A phenylalanine on one helix of the target, a GlcG/HbpS family heme-binding protein from Neisseria, lay at the center of the site addressed by an 85-residue minibinder.

Target sequence: MEKIKHSAHINLTTAHKLIQFGMEYAGHKHLHLAIAIVDAGGHLLAFARMDEAALIAIDTAINKAKTAVYLKAPSAQLANFSSQTALSVSATNKFTALQGGVPLLHQGRMVGAVGVSGADGESDNRTAEMIAAAFAG

Starting binder sequence: SEVPRTIFKFEVDGVVVEVEVEGPESEAIRKAKAEFKVRLKRLFREAYRAYQEGDRDESSRVFREADAEIDRFEAEVERLQREEQ

Modelled complex:
Amino acid sequence: MEKIKHSAHINLTTAHKLIQFGMEYAGHKHLHLAIAIVDAGGHLLAFARMDEAALIAIDTAINKAKTAVYLKAPSAQLANFSSQTALSVSATNKFTALQGGVPLLHQGRMVGAVGVSGADGESDNRTAEMIAAAFAG
Amino acid sequence: SEVPRTIFKFEVDGVVVEVEVEGPESEAIRKAKAEFKVRLKRLFREAYRAYQEGDRDESSRVFREADAEIDRFEAEVERLQREEQ
Repeated sequence: MEKIKHSAHINLTTAHKLIQFGMEYAGHKHLHLAIAIVDAGGHLLAFARMDEAALIAIDTAINKAKTAVYLKAPSAQLANFSSQTALSVSATNKFTALQGGVPLLHQGRMVGAVGVSGADGESDNRTAEMIAAAFAG
Repeated sequence: SEVPRTIFKFEVDGVVVEVEVEGPESEAIRKAKAEFKVRLKRLFREAYRAYQEGDRDESSRVFREADAEIDRFEAEVERLQREEQ
């Protein structure tokens, strides 16, 4: 009888490649971003902040990624939960309903998440979705 | 008709919450958004594939193609919004 749960997590090498790719895109769009990747447990695995990104983007990118793991859905979906549910989930960690956090899926299973911050919400979210699409492909 | 937008920011126990709320969208705009997302994801996968192969010129070319797709999408949405007014 198996007494343990197995889980899969994105590895560091892949996380670094995805972050570098995200920064290439940001450079192309003249965006100044922070990009965080967390594992399937919501723990920070890799992070980069472009030189011109605002310091507030650091925690915001990490919180977007964590929120996506805890919801198993984009961070923006936190706004769809009742205040009571959102407060219960936030009691142990920093969360955000800001768009820009997206799960990383491998063969349909969540193995981590990416969080992007530093620009307007649409640009942050588009970059996060682009990274997630690259990973899934 | 117009699609109103409101952004709410609040903080709960150190969590910053920002919500953008849109009013109803026409079916034509909703369909255009869905089709745009599919095409854009394909382009980003292509760019990443080229990037992984070390072909930075091809990856950059695909980024420019994605820019053009974004521009066409924004123009299409603006056209549809004008037609619905």

All structures and changes in binding described here were computed, and none was measured. In the starting model, the target's Phe21 was surrounded by Ala47, Tyr48 and Tyr51 from the binder's first helix and Phe63 from its second. Each mutant was made from and compared with the parent sequence, meaning the best design at that point. All substitutions were in the binder.

## Mutant 1: V15S + D67N

Val15, on the second strand, had no steady target contact, while Asp67, on the second helix, hydrogen-bonded to the target's His28 and formed a salt bridge with Lys29. The calculation strongly disfavored the pair and gave no reliable binding pose. Asparagine lacks the charge needed for that bridge, a plausible cause, although V15S may have contributed.

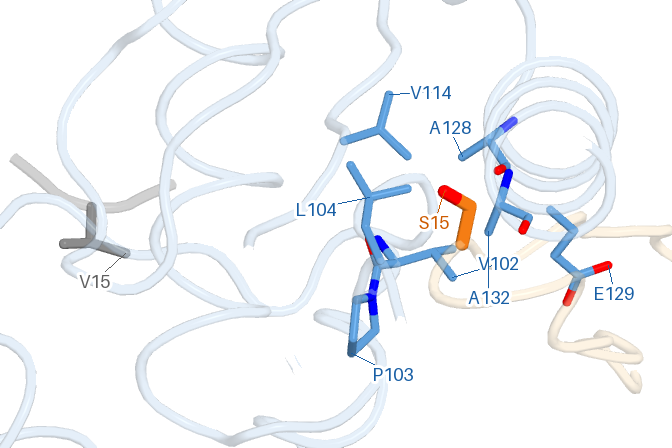
V15S laid onto the parent's pose near target Val102, Leu104 and Ala132, with the old side chain gray, the new one orange and target residues blue. Throughout, dashed lines are the polar contacts of just the one model drawn; the text follows the consensus of the predictions, so the two can differ.

## Mutant 2: F44V + F63M

Phe44, on the first helix, rested against the target's Arg126 and Met130, and Phe63 against Phe21, Glu24, Tyr25 and His28. A large loss was predicted, and the binder could not be placed with confidence. Removing two broad aromatic faces at once probably stripped away much of the nonpolar packing.

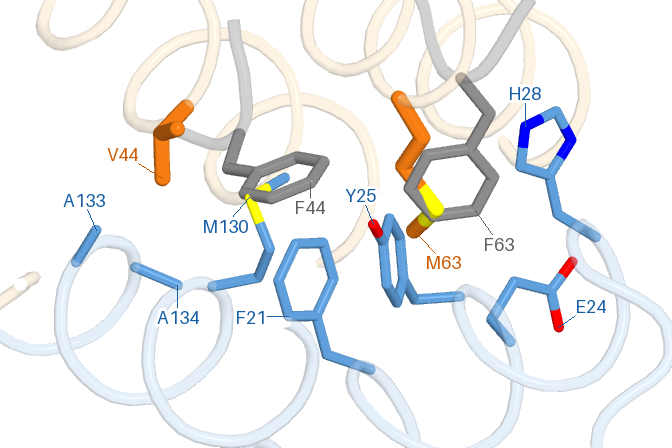
F44V + F63M with target Phe21, Tyr25, His28 and Met130.

## Mutant 3: V12L + G14Q

Val12, on the first strand, grazed the target's Ser90, and Gly14, in the following loop, made no lasting contact. This mutant was predicted to weaken binding, and its pose was uncertain. The contacts offered little explanation, though glycine permits turn geometries that glutamine may have strained.

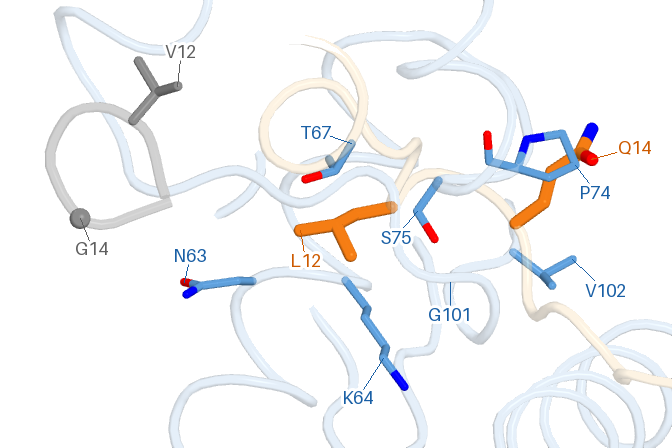
V12L + G14Q laid onto the parent's pose near target Lys64, Thr67 and Pro74.

## Mutant 4: E18V + I70A

Glu18, on the second strand, only brushed the target's Leu98, whereas Ile70, on the second helix, lay against Arg126. The combination was predicted to be damaging. The binder shifted, and neither new residue held a target contact. Alanine was probably too short to reach Arg126, but its effect was not separated from that of E18V.

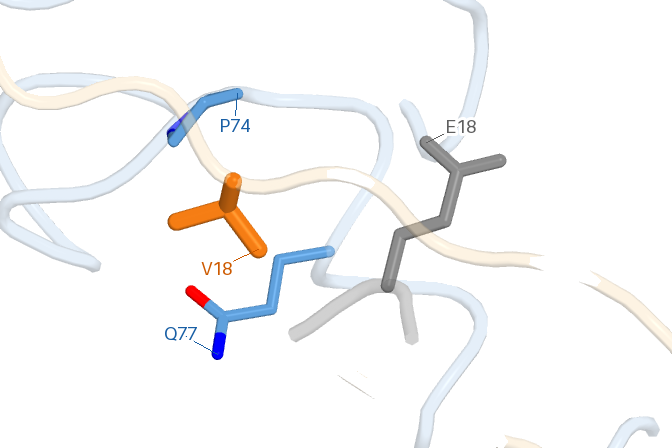
E18V near target Pro74 and Gln77, with the parent laid onto the new pose.

## Mutant 5: R45A + Y51F

On the first helix, Arg45 hydrogen-bonded to the backbone of the target's Ala133 and touched Gly137, while Tyr51 covered Gln20, Phe21 and Glu24. The result was a predicted gain, and this mutant became the parent sequence. In a shifted pose, Ala45 still touched Gly137 without the hydrogen bond, and Phe51 kept all three neighbors. Shedding a flexible charged chain or a hydroxyl that was costly to desolvate could have helped.

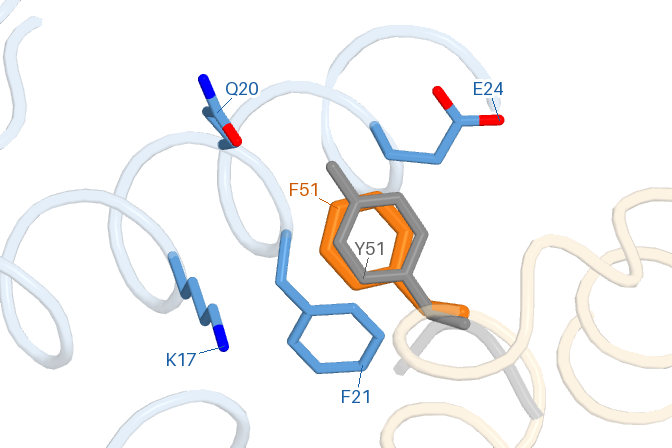
Y51F with target Lys17, Gln20, Phe21 and Glu24.

## Mutant 6: Y48D + R49Q

Tyr48 sat on the target's Leu18, Phe21 and Ala134, and neighboring Arg49 made marginal contact with Gly137. Binding was predicted to weaken greatly, and no dependable pose emerged. A short, charged aspartate facing this hydrophobic patch was the likelier culprit, although it was not tested alone.

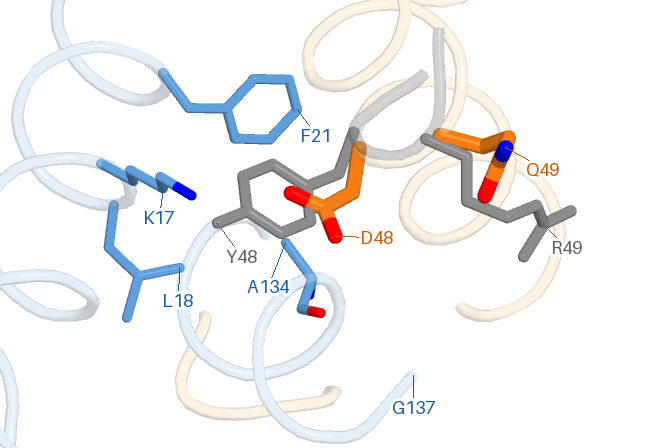
Y48D + R49Q laid onto the parent's pose beside target Leu18, Phe21, Ala134 and Gly137.

## Mutant 7: E11V + F51I

Glu11, on the first strand, had no stable partner on the target, and Phe51 lay across Gln20, Phe21 and Glu24. The calculation disfavored this mutant. It adopted a different pose, with Val11 grazing the target's Leu105 and Ile51 meeting the same three residues as before. Branched isoleucine may have fitted that surface less well than a flat ring, or Val11 may have altered the docking.

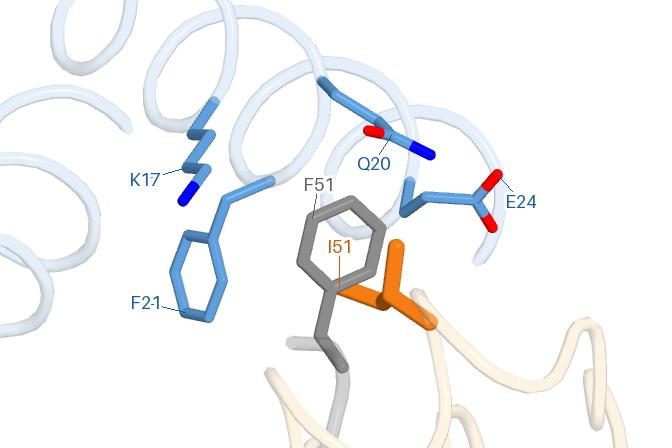
F51I with target Lys17, Gln20, Phe21 and Glu24.

## Mutant 8: V17Y + E18M

On the second strand, Val17 rested on the target's Leu87, and Glu18 by then had no steady contact. These substitutions were predicted to be advantageous and were carried forward into the parent sequence. The pose moved, yet neither Tyr17 nor Met18 consistently touched the target, so direct contacts did not account for the gain.

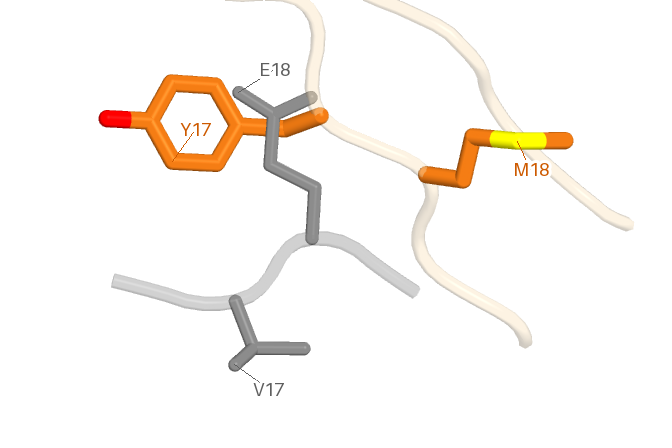
V17Y + E18M with the parent laid onto the new pose and no target residue close enough to draw.

## Mutant 9: F51Y

This substitution restored the original tyrosine where Phe51 contacted the target's Gln20, Phe21 and Glu24. It produced a predicted loss. Tyr51 retained Phe21 and Glu24 but no longer packed against Gln20. Because only a hydroxyl had been added, the position appeared to prefer a wholly nonpolar ring, suggesting that Y51F had contributed to the gain in mutant 5.

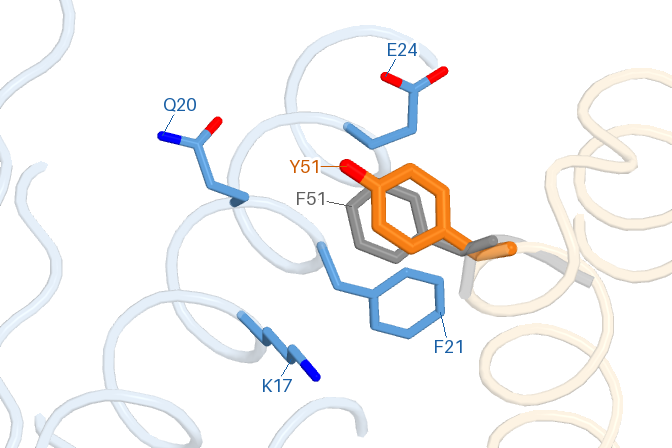
F51Y with target Lys17, Gln20, Phe21 and Glu24.

## Mutant 10: R56K

Arg56, on the second helix, formed a salt bridge with the target's Glu24. Lysine was predicted to be tolerated, with essentially no change, and the parent sequence was kept. The binder shifted and Lys56 only just reached Glu24. Either this bridge contributed little, or a nearby positive charge was sufficient.

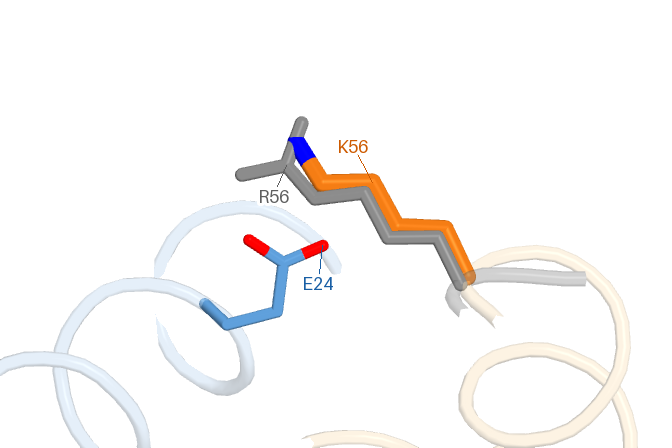
R56K with target Glu24.

## Mutant 11: R5H

Arg5, on the first strand, made no persistent contact with the target. Its replacement was predicted to weaken binding. The pose shifted, and His5 likewise stayed clear of the target. The cause was not evident from the interface, though arginine may have supported the binder's fold or charge balance.

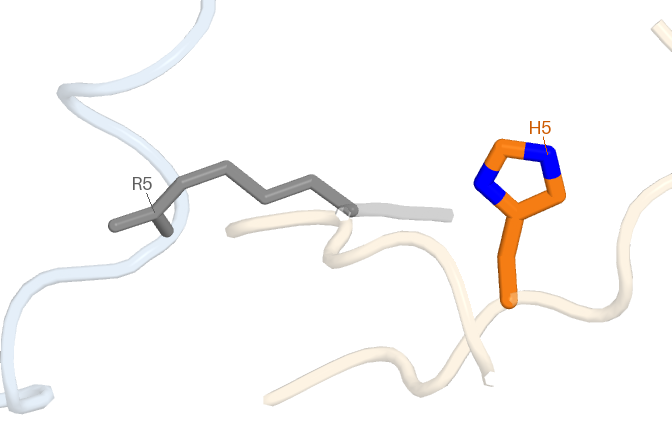
R5H with the parent laid onto the new pose and no target residue close enough to draw.

## Mutant 12: R5Y + Y48G

Arg5 lay outside the interface, whereas Tyr48 covered the target's Leu18, Phe21 and Ala134. A loss was predicted for the pair. Tyr5 found no partner, and Gly48 only skimmed Phe21 and Ala134. The binder's Arg49 gained a hydrogen bond to the backbone of target Gly137, while its Lys41 lost contact with Ala133. Glycine probably left the patch uncovered, but changing Arg5 alone had already been unfavorable.

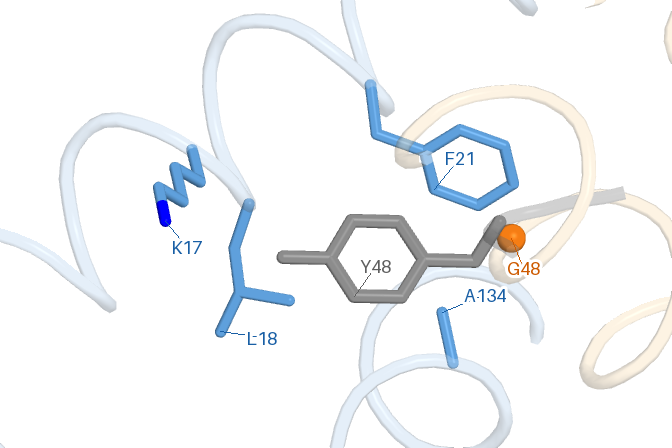
Y48G with target Lys17, Leu18, Phe21 and Ala134.

## Mutant 13: Y48W + R56Y

Here the substitutions replaced Tyr48, on the target's Leu18, Phe21 and Ala134, and Arg56, which paired with Glu24. The mutant was disfavored by the calculation. Trp48 kept those neighbors, reached Lys17 and hydrogen-bonded to the Ala134 backbone. However, the pose shifted, Tyr56 had no steady contact, and Ala45 left the target's Gly137. The bulkier ring may have displaced the helix, or losing the charge at position 56 may have outweighed the added contacts.

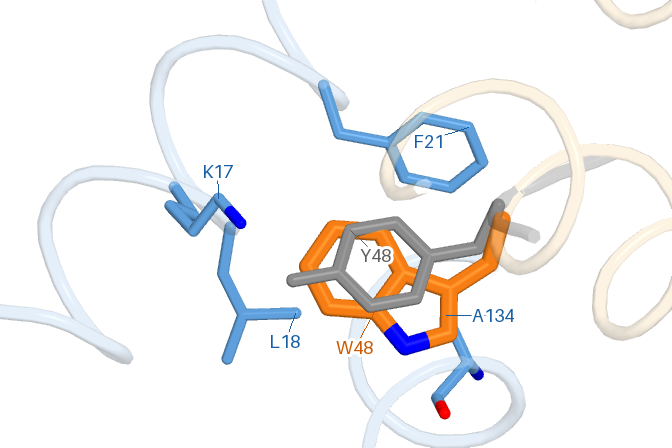
Y48W with target Lys17, Leu18, Phe21 and Ala134.

## Mutant 14: K33A

Lys33, on the first helix, had no regular contact with the target. Alanine was predicted to strengthen binding and was adopted into the parent sequence. Ala33 made no contact either, but the binder's second strand gained several: Val16 with target Pro74, Met18 with Ala76, and a hydrogen bond from Glu20 to Gln99. The benefit was presumably indirect, perhaps because helix-favoring alanine steadied the fold and let the strand settle.

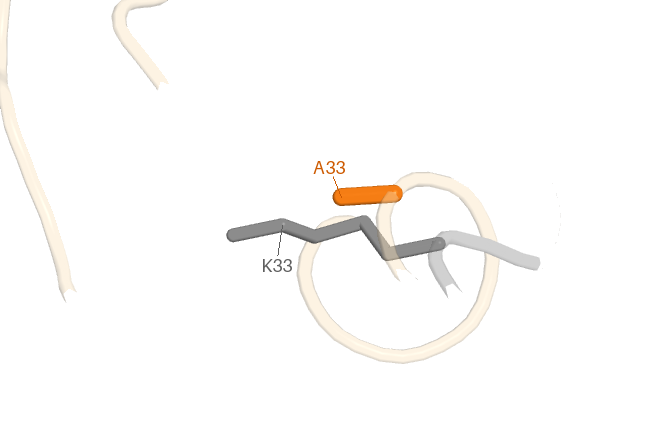
K33A, with no target residue close enough to draw.

## Mutant 15: R5Y + F44Q

Arg5 remained away from the target, while Phe44 now lay against Tyr25, Arg126 and Met130. This pair was predicted to be severely damaging, and no credible pose was obtained. Polar glutamine was probably a poor replacement for a ring lodged between two target helices, although R5Y may have added to the loss.

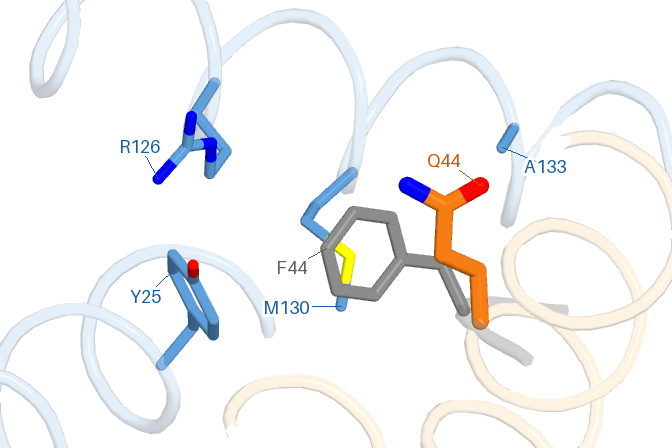
F44Q with target Tyr25, Arg126, Met130 and Ala133.

## Mutant 16: R5W + Y48F

Arg5 had no target partner, and Tyr48 occupied its patch on Leu18, Phe21 and Ala134. The outcome was a large predicted loss. Trp5 made no steady contact, Phe48 kept the patch and added Lys17, and the binder's Phe44 gained Ala133. These contacts did not explain the result, which could have reflected tryptophan at position 5, the missing hydroxyl at position 48, or both.

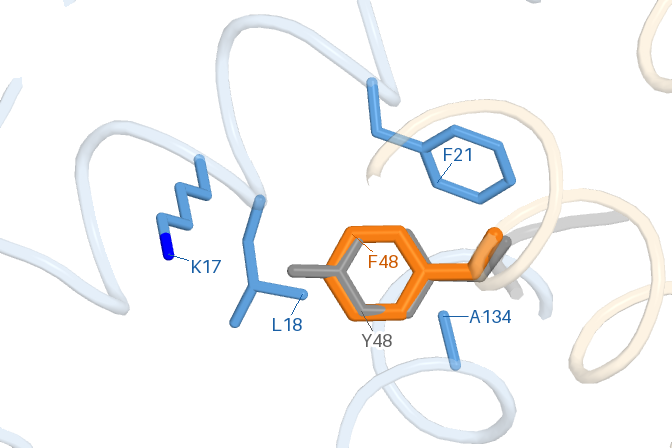
Y48F with target Lys17, Leu18, Phe21 and Ala134.

## Mutant 17: F63N + D67Q

Phe63 spanned the target's Phe21, Glu24, Tyr25 and His28. One helical turn away, Asp67 touched and hydrogen-bonded to His28 and paired with Lys29. The calculation heavily disfavored the mutant and could not settle on a pose. Losing the ring and the negative charge together probably undid the second helix's hold on the target.

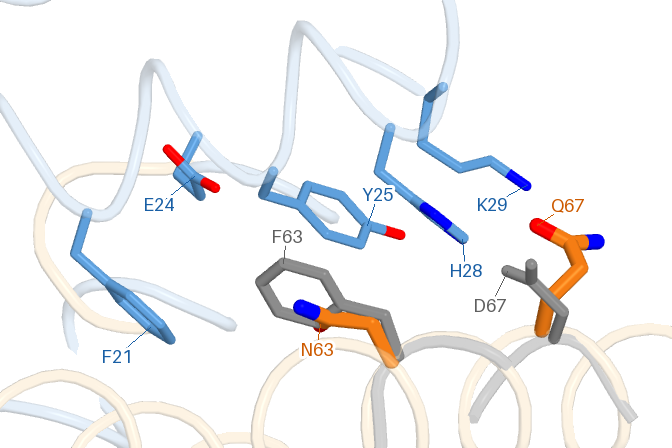
F63N + D67Q laid onto the parent's pose beside target Phe21, Tyr25, His28 and Lys29.

## Mutant 18: K41L + A47I

On the first helix, Lys41 touched the target's Ala133 and Ala47 touched Phe21. Binding was predicted to be much weaker. In a shifted pose, Leu41 had no steady contact, while Ile47 reached Phe21, Met130, Ala133 and Ala134. Binder residues Val15, Phe44 and Tyr48 gained Ala132, Ala133 and Ala136, respectively, but the strand contacts acquired with K33A disappeared. Isoleucine may have acted as a wedge, although K41L could also have been responsible.

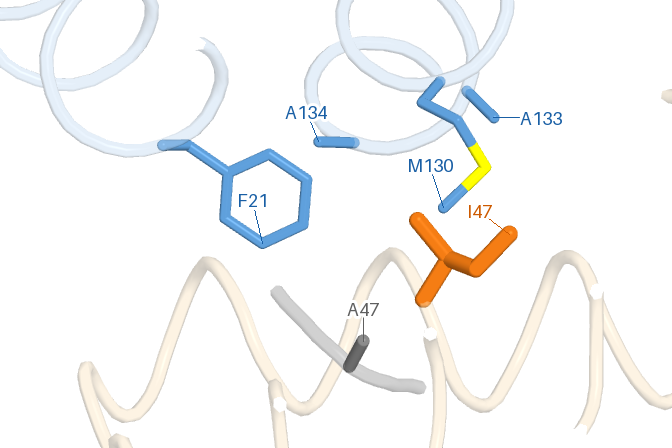
A47I with target Phe21, Met130, Ala133 and Ala134.

## Final design and preferences of the site

The best design was mutant 14, which carried V17Y + E18M + K33A + R45A + Y51F. It had a confidently modelled interface and a large predicted gain over the start.

Final binder sequence: SEVPRTIFKFEVDGVVYMVEVEGPESEAIRKAAAEFKVRLKRLFAEAYRAFQEGDRDESSRVFREADAEIDRFEAEVERLQREEQ

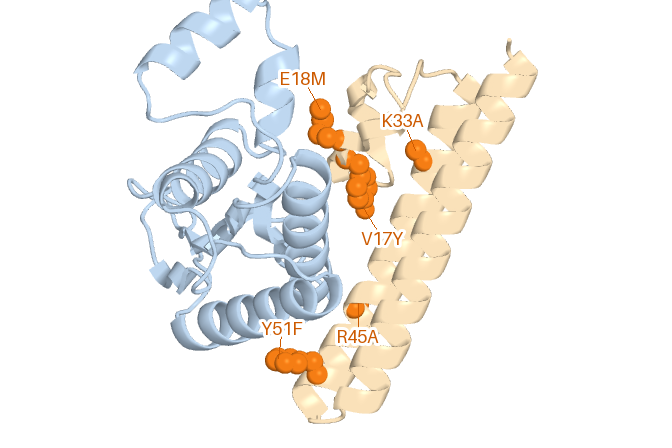
The final complex, with the target pale blue, the binder pale orange and side chains differing from the start shown as orange spheres.

The predictions favored an aromatic cluster on the target's helices: binder Phe44 against Tyr25, Arg126 and Met130, Tyr48 on Leu18, Phe21 and Ala134, Phe51 across Gln20, Phe21 and Glu24, and Phe63 between Phe21 and His28. Only at position 51 was the preference tested alone, and there phenylalanine outperformed tyrosine. Small alanines sufficed at positions 45 and 47, facing the target's Gly137 and Phe21.

Around this core, the favored design placed acidic Asp67 by the target's His28 and Lys29, Ile70 on Arg126, and a basic residue at position 56 near Glu24. Its Lys37 formed a salt bridge with Glu129, while its Glu74 sat near the like-charged Glu122, an untested possible liability. On the binder's second strand, Val16 and Met18 provided nonpolar packing around target Pro74, and Glu20 bonded to Gln99.

The calculations argued against mutants that made the aromatic positions small or polar, neutralized Asp67, or added bulk at position 47 or 48, although each of these changes came with a second substitution. Away from the interface, they favored keeping Arg5 and placing alanine at position 33, and additional contacts alone did not ensure a predicted gain.